# Designing a nanobody against a bacterial family 2 glycosyltransferase

Target sequence, possibly one domain of the protein: MNSQTVSVIIPCYNAERFLAEAIESALGQSIAATEIIVVDDGSTDQTRAIVARYPQVKYIYQSRQGVSAARNYGLQVSCGEYIVFFRPR

Starting nanobody: QVQLVESGGGLVQAGGSLRLSCAASRRDDDIDIMAWFRQAPGKEREFVAKIIFVNNITTYGDSVKGRFTISRDNAEYLVYLQMDSLKPEDTAVYYCAASEVIRRGYKESEYAYWGQGTQVTVSS

Co-folded model of the target and the binder:
């Protein structure tokens, strides 16, 4: 993979209803080597199961600490030169 | 679109201090990084400092390291540049810049939004 890429960080908490759309949006917009990282902020719904459908997406988990902590965790593990935080509308 | 307004510039004697402020519009919380650049007459725009909002990590240009401090007020969407031990060489128009994308580099071309600038003049 090209290390000079865009990392898209998707923080989520109980996101079973929107997460597939968010992941597919990130996948559809990237032609260059793009890293997609879902940061699960302590979900108790089907969020993890939805991410499992996308083997190319990196999944990381933290206990509930809020969106800023989740974004920071995603940033810390990201490798891209450019980092984008996904925001649902 | 984000609007940026700088303030706090002025005339100061060498060795003095100034604090610049940059206010970003509160349209939303899409801005993830803000920076200060400066441009002296006849020179290229130069990186001064940046701050990443998610973790408040700061980075400084070599010529200002140890003398300038960038900080922000989370509650007000305000970014400050505290400039201490000012030198005549710090005389420039100072620009606030912002982006919705975090960049690990220092290039001005990587920032989407710019203020109009505020003049800082350091007399010897």
């Amino acid at each position: 993979m090209n290390s000079q890429t865009v990392s898209v960080i998707i923080p989520c908490y109980n996101a079973e209803r929107f997460l597939a759309e968010a992941i597919e949006s990130a996948l559809g917009q990237s032609i260059a080597a793009t890293e997609i990282i879902v940061v699960d902020d302590g979900s108790t719904d089907q969020t993890r199961a939805i991410v499992a459908r996308y083997p190319q997406v990196k999944y990381i988990y933290q206990s509930r600490q809020g969106v800023s902590a989740a974004r920071n965790y995603g940033l810390q593990v990201s490798c891209g030169e450019y980092i984008v935080f996904f925001r649902p509308r | 679109q984000v609007q940026l307004v700088e303030s706090g510039g002025g005339l100061v004697q060498a060795g003095g201090s100034l604090r610049l402020s940059c206010a970003a519009s509160r349209r939303d919380d899409d801005i993830d990084i803000m920076a200060w650049f400066r441009q002296a007459p006849g020179k290229e725009r130069e990186f001064v400092a940046k701050i990443i909002f998610v973790n408040n990590i700061t980075t400084y240009g070599d010529s200002v390291k140890g003398r300038f401090t960038i900080s922000r007020d989370n509650a007000e969407y305000l970014v400050y540049l505290q400039m201490d031990s000012l030198k005549p060489e710090d005389t420039a128009v100072y620009y606030c810049a912002a982006s919705e994308v975090i960049r690990r580099g220092y290039k001005e071309s990587e920032y989407a939004y710019w203020g109009q600038g505020t003049q800082v003049t350091v007399s010897s």

The target site comprised helical residues Ser68, Arg71, Asn72 and Leu75, a loop from Ser78 to Glu81, a strand from Tyr82 to Phe85, and Arg87 beyond it. Numbering is sequential along each chain and follows no antibody scheme.

All structures and outcomes here are model predictions, untested by experiment. Each mutant altered the nanobody and was compared with the working design, the best so far.

## 1. Val54 and Arg104

With isoleucine in place of Val54 (CDR2) and glutamate in place of Arg104 (CDR3), predicted affinity was far lower. No reliable pose emerged. Val54 had rested against the target's Arg71, Asn72 and Phe85. Arg104 had hydrogen-bonded to the target's Ser78 and the Gly80 backbone, a donor role that glutamate's side chain cannot fill.

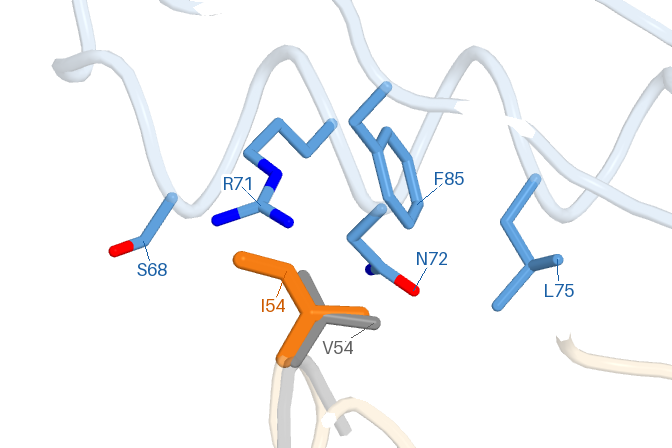
Isoleucine (orange) in place of Val54 (gray), with target residues including Arg71, Asn72 and Phe85 in blue. Each close-up shows one of several predicted models, with close polar atoms joined by dashes; some don't hold up in repeat predictions, and the text doesn't count them.

## 2. Asp32 and Arg104

Tryptophan in place of Asp32 (CDR1) and phenylalanine in place of Arg104 ranked far lower, with no dependable placement. Aromatic rings could reproduce neither Asp32's salt bridge to target Arg87 nor Arg104's side-chain hydrogen bonds.

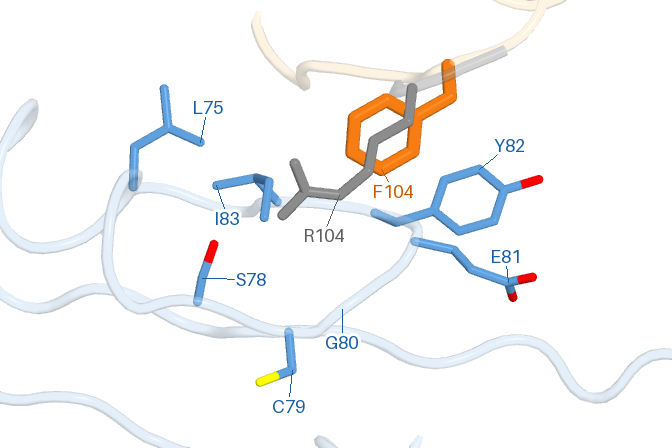
Phenylalanine in place of Arg104, near target Ser78 to Ile83.

## 3. Asn55 and Arg103

Given glutamine in place of Asn55 (CDR2) and lysine in place of Arg103 (CDR3), the modelled interface deteriorated sharply, leaving the pose uncertain. Asn55 had hydrogen-bonded to target Asn72, and Arg103 had lain against Tyr82. Both mutations were conservative, so side-chain geometry may have mattered.

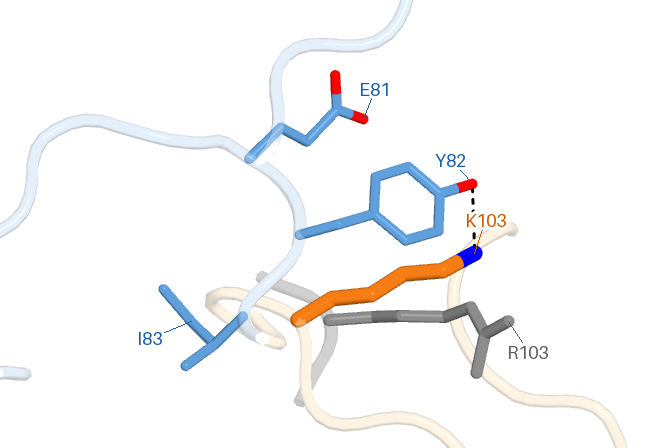
Lysine in place of Arg103, near target Glu81, Tyr82 and Ile83.

## 4. Arg103 and Arg104

Leucine in place of Arg103 and tryptophan in place of Arg104 were predicted to make binding much weaker. The pose was unresolved. Two positive charges had gone from beside the target's acidic Glu81, and tryptophan probably fitted the loop poorly.

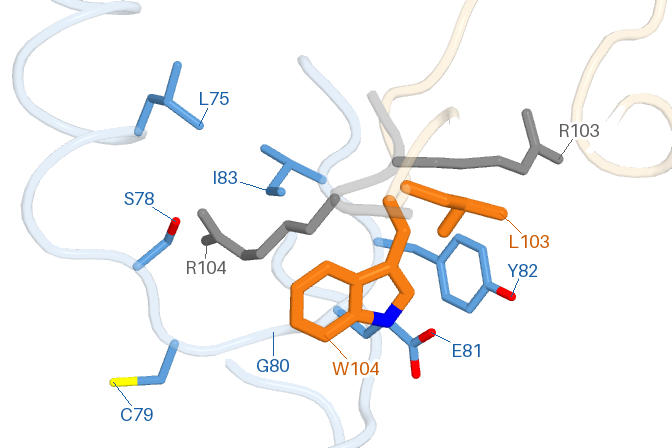
Leucine and tryptophan in place of Arg103 and Arg104, overlaid on the earlier pose by target Ser78 to Ile83.

## 5. Asp32 and Arg104

The mutant with methionine in place of Asp32 and lysine in place of Arg104 ranked far lower and lacked a convincing pose. Methionine could not form the salt bridge to target Arg87. Lysine kept its predecessor's charge but lacked the broad guanidinium group that can donate several hydrogen bonds at once.

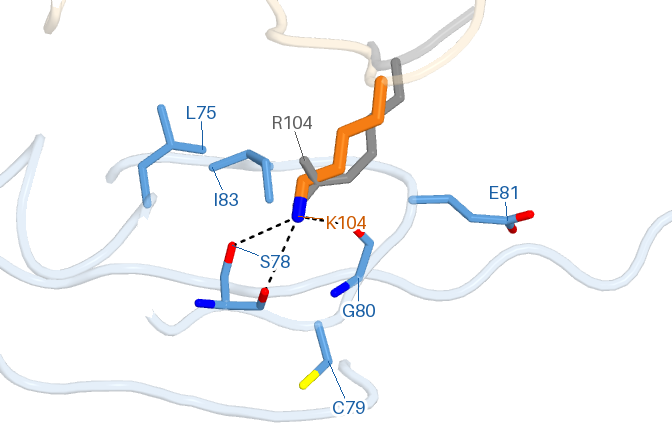
Lysine in place of Arg104, near target Ser78 to Glu81.

## 6. Asp30 and Val54

Predicted affinity was much lower with asparagine in place of Asp30 (CDR1) and isoleucine in place of Val54. No trustworthy pose remained. Neutralizing Asp30 removed its charge pairing with target Arg87, while isoleucine may have crowded the helix.

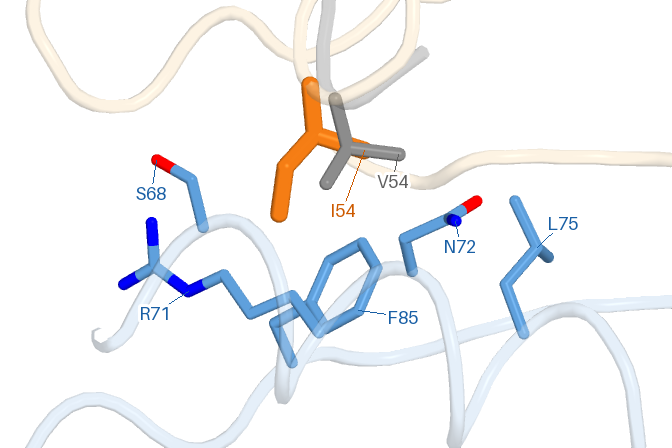
Isoleucine in place of Val54, near target Arg71, Asn72 and Phe85.

## 7. Asp29 and Ile102

With glutamine in place of Asp29 (CDR1) and arginine in place of Ile102 (CDR3), the modelled interface deteriorated severely. The nanobody could not be placed reliably. Asp29 had bonded to target Arg87 through its backbone. Ile102 had nestled against Ile83 and Phe85, a hydrophobic patch probably ill suited to a charge.

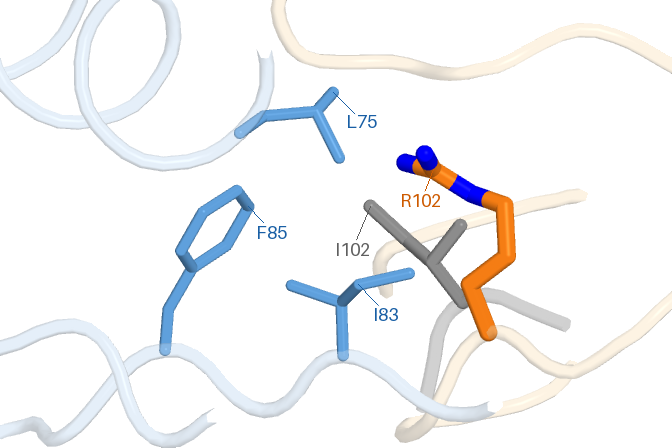
Arginine in place of Ile102, overlaid on the earlier pose by target Leu75, Ile83 and Phe85.

## 8. Arg103 and Arg104

Leucine in place of Arg103 with asparagine in place of Arg104 ranked far lower, and the pose was in doubt. Asparagine can donate hydrogen bonds, but was perhaps too short to reach target Ser78 and Gly80.

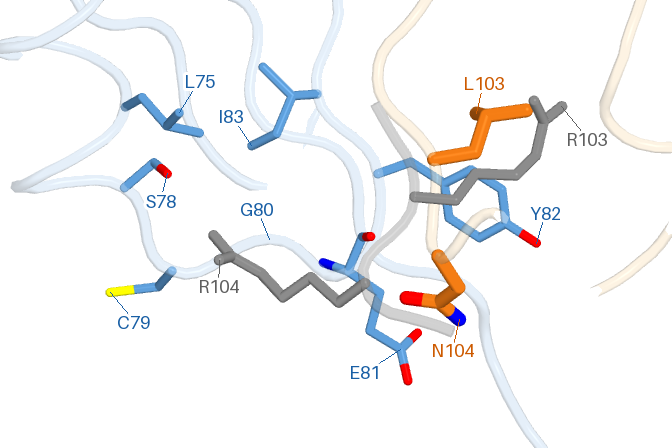
Leucine and asparagine in place of Arg103 and Arg104, near target Ser78 to Ile83.

## 9. Ile33 and Val101

Carrying valine in place of Ile33 (CDR1) and isoleucine in place of Val101 (CDR3), this mutant was predicted to bind more tightly and became the working design. Position 33 made no stable target contact either way. Position 101 still touched target Tyr82 and Val84, where an extra methylene may have filled space better, although neither mutation was tried alone.

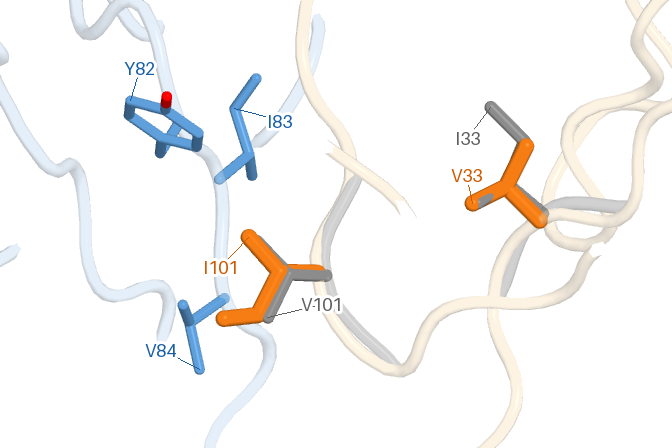
Valine in place of Ile33 and isoleucine in place of Val101, with target Tyr82 to Val84.

## 10. Asp29 and Ile52

Glutamate in place of Asp29 and alanine in place of Ile52 (CDR2) gave far lower predicted affinity and no credible pose. Asp29 had used only its backbone, and Ile52 had merely grazed target Leu75, so the contacts did not explain the loss.

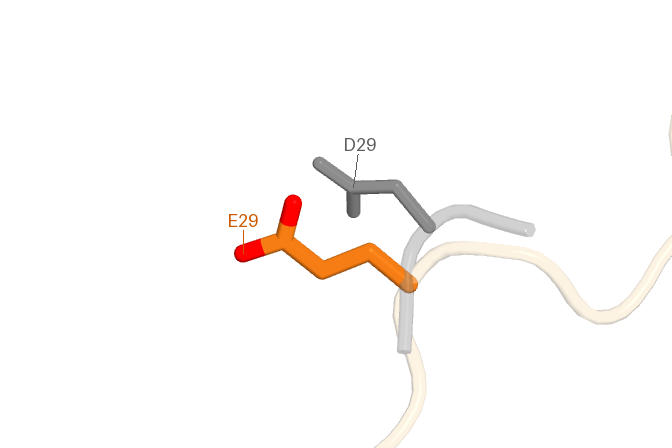
Glutamate in place of Asp29, with no target residue close enough to draw.

## 11. Asp32 and Ile101

With valine in place of Asp32 and glutamine in place of Ile101, the mutant ranked far lower. Its placement was unreliable. One mutation removed a partner of target Arg87, and the other put a polar amide where a hydrocarbon had met Tyr82 and Val84.

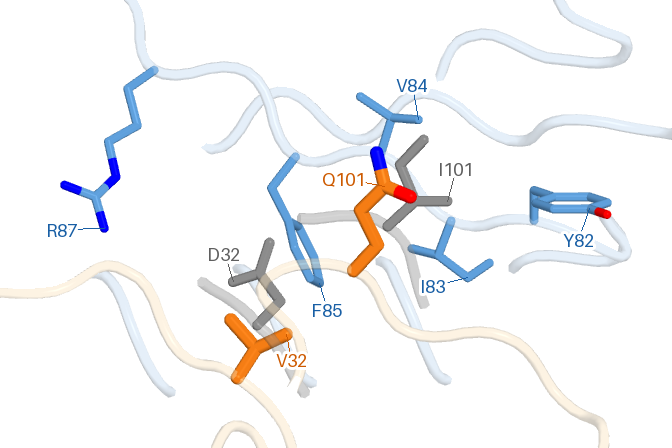
Valine in place of Asp32 and glutamine in place of Ile101, with target Tyr82 to Phe85 and Arg87.

## 12. Asp30 and Arg103

Threonine in place of Asp30 and tyrosine in place of Arg103 left predicted affinity about the same, and the working design stood. In that design, Asp30 and Arg103 formed salt bridges to target Arg87 and Glu81, respectively. Both gave way to packing contacts. The nanobody's Glu110 (CDR3) gained a hydrogen bond and packing with target Tyr82, perhaps compensating.

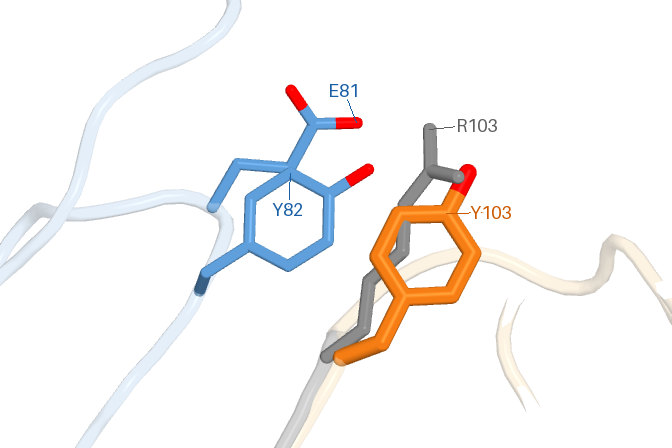
Tyrosine in place of Arg103, near target Glu81 and Tyr82.

## 13. Asp32 and Arg103

The modelled interface improved greatly with phenylalanine in place of Asp32 and serine in place of Arg103, and both were carried forward. Phe32 lay against target Arg71 and Phe85, Ser103 still touched Tyr82, and Val54 gained contact with target Leu75. The salt bridges from both mutated positions vanished, as did the hydrogen bonds from Arg103 and Asp29. Better shape fit may have outweighed those losses.

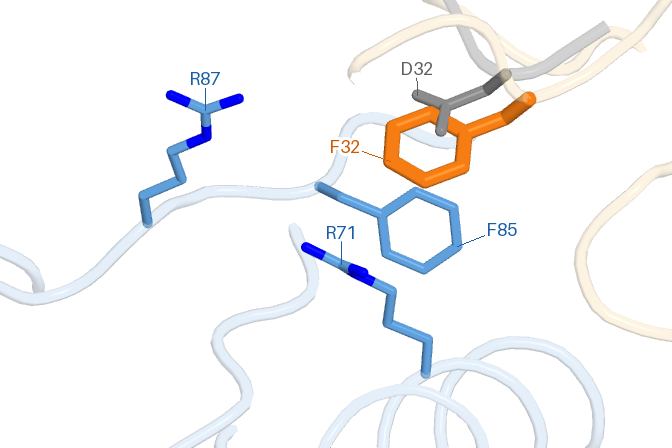
Phenylalanine in place of Asp32, near target Arg71, Phe85 and Arg87.

## 14. Asn55 and Ile101

With aspartate in place of Asn55 and alanine in place of Ile101, the mutant was predicted to bind much more weakly. Position 55 only skimmed target Asn72 and Leu75, before and after. Alanine scarcely reached Tyr82 and Val84, making lost hydrophobic packing the likelier cause.

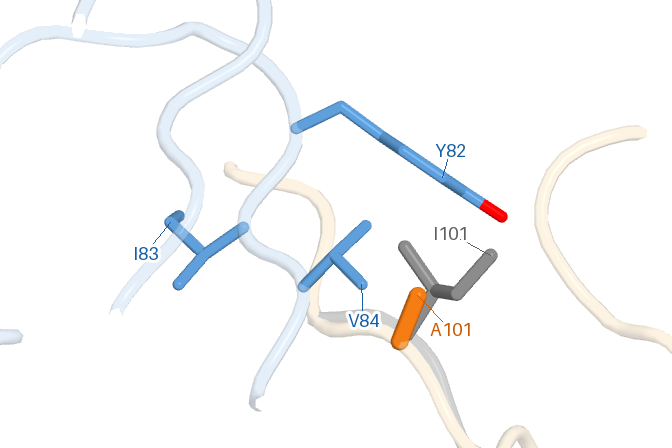
Alanine in place of Ile101, near target Tyr82 to Val84.

## 15. Ile102 and Ser103

Valine in place of Ile102 and arginine in place of Ser103 ranked far lower. Valine kept the backbone hydrogen bond to target Ile83 but lost Phe85, and Arg104 stopped packing against Ile83. Arg103 regained its salt bridge to target Glu81, which evidently could not offset the looser fit.

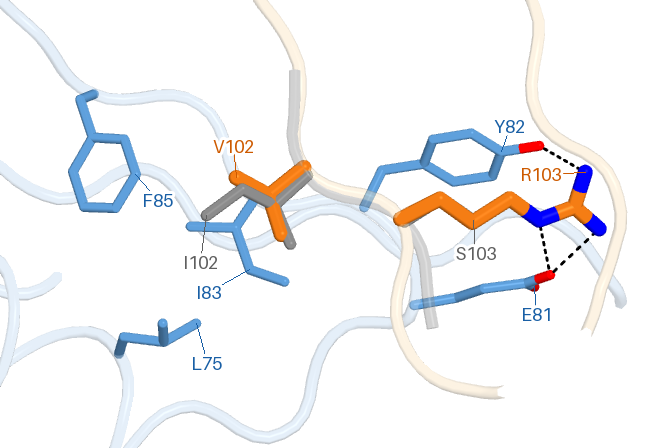
Valine in place of Ile102 and arginine in place of Ser103, near target Glu81 to Ile83 and Phe85.

## 16. Ile101 and Arg104

Predicted affinity fell steeply with tyrosine in place of Ile101 and glutamate in place of Arg104. No clear pose formed. Tyrosine may have been too bulky against target Tyr82 and Val84, while glutamate brought a like charge toward Glu81.

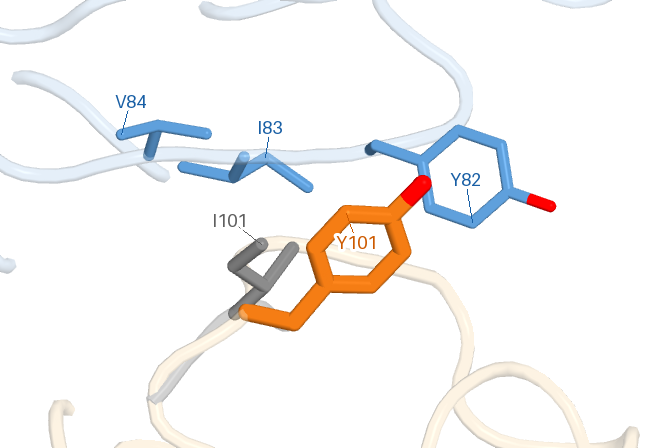
Tyrosine in place of Ile101, overlaid on the earlier pose by target Tyr82 to Val84.

## 17. Phe32 and Glu110

Aspartate in place of Phe32 and valine in place of Glu110 ranked higher, giving a new working design. Asp32 gave up target Arg71 but restored the Arg87 salt bridge. Val110 packed against target Tyr82, which glutamate had only brushed, and Val54 exchanged Leu75 for Ser68. Since phenylalanine proved dispensable, Ser103 may have supplied much of mutant 13's gain.

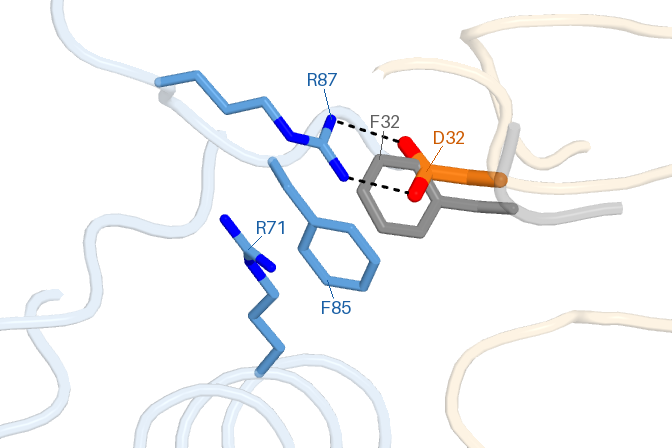
Aspartate in place of Phe32, near target Arg71, Phe85 and Arg87.

## 18. Asp32 and Val54

With tyrosine in place of Asp32 and tryptophan in place of Val54, the modelled interface deteriorated markedly. Tyr32 kept contact with target Phe85 but lost the Arg87 salt bridge. Trp54 hydrogen-bonded to target Asn72, yet two large rings beside Phe85 may have caused crowding.

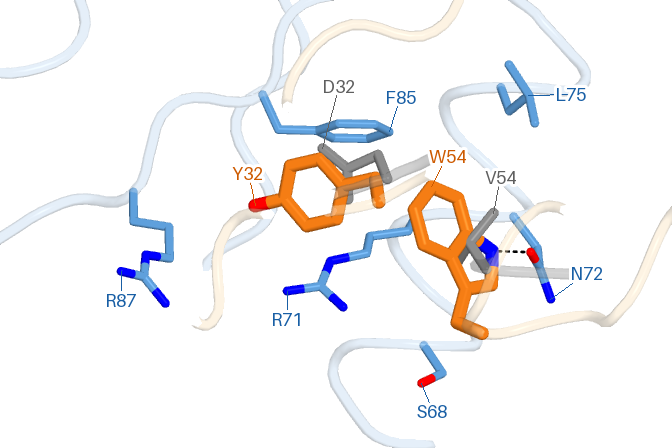
Tyrosine in place of Asp32 and tryptophan in place of Val54, near target Arg71, Asn72, Phe85 and Arg87.

## The final design and the target's preferences

Mutant 17 was the best overall and ranked far above the start, with a confidently modelled interface. It retained four mutations, giving Val33, Ile101, Ser103 and Val110.

Final nanobody: QVQLVESGGGLVQAGGSLRLSCAASRRDDDIDVMAWFRQAPGKEREFVAKIIFVNNITTYGDSVKGRFTISRDNAEYLVYLQMDSLKPEDTAVYYCAASEIISRGYKESVYAYWGQGTQVTVSS

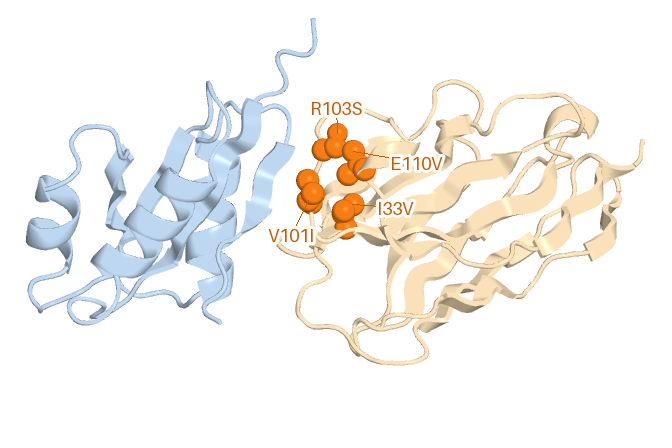
The final complex, target pale blue and nanobody pale orange, with side chains that differ from the start as orange spheres.

Because mutations came in pairs, preferences at single positions are inferences. The predictions favor CDR3 lying along the target strand: isoleucine at 101 against Tyr82 and Val84, isoleucine at 102 against Ile83 and Phe85, and small Ser103 and hydrophobic Val110 against Tyr82. They favor arginine at 104, bonding to the target's Ser78 to Glu81 loop. Every mutant that replaced it lost a reliable pose.

Elsewhere, they favor compact Val54 and polar Asn55 against the target helix, and aspartates at 30 and 32 facing target Arg87, although Thr30 and Phe32 were each accommodated in one combination. They argue against enlarging residue 54, shortening or adding charge to 102, and placing tiny, polar or aromatic side chains at 101.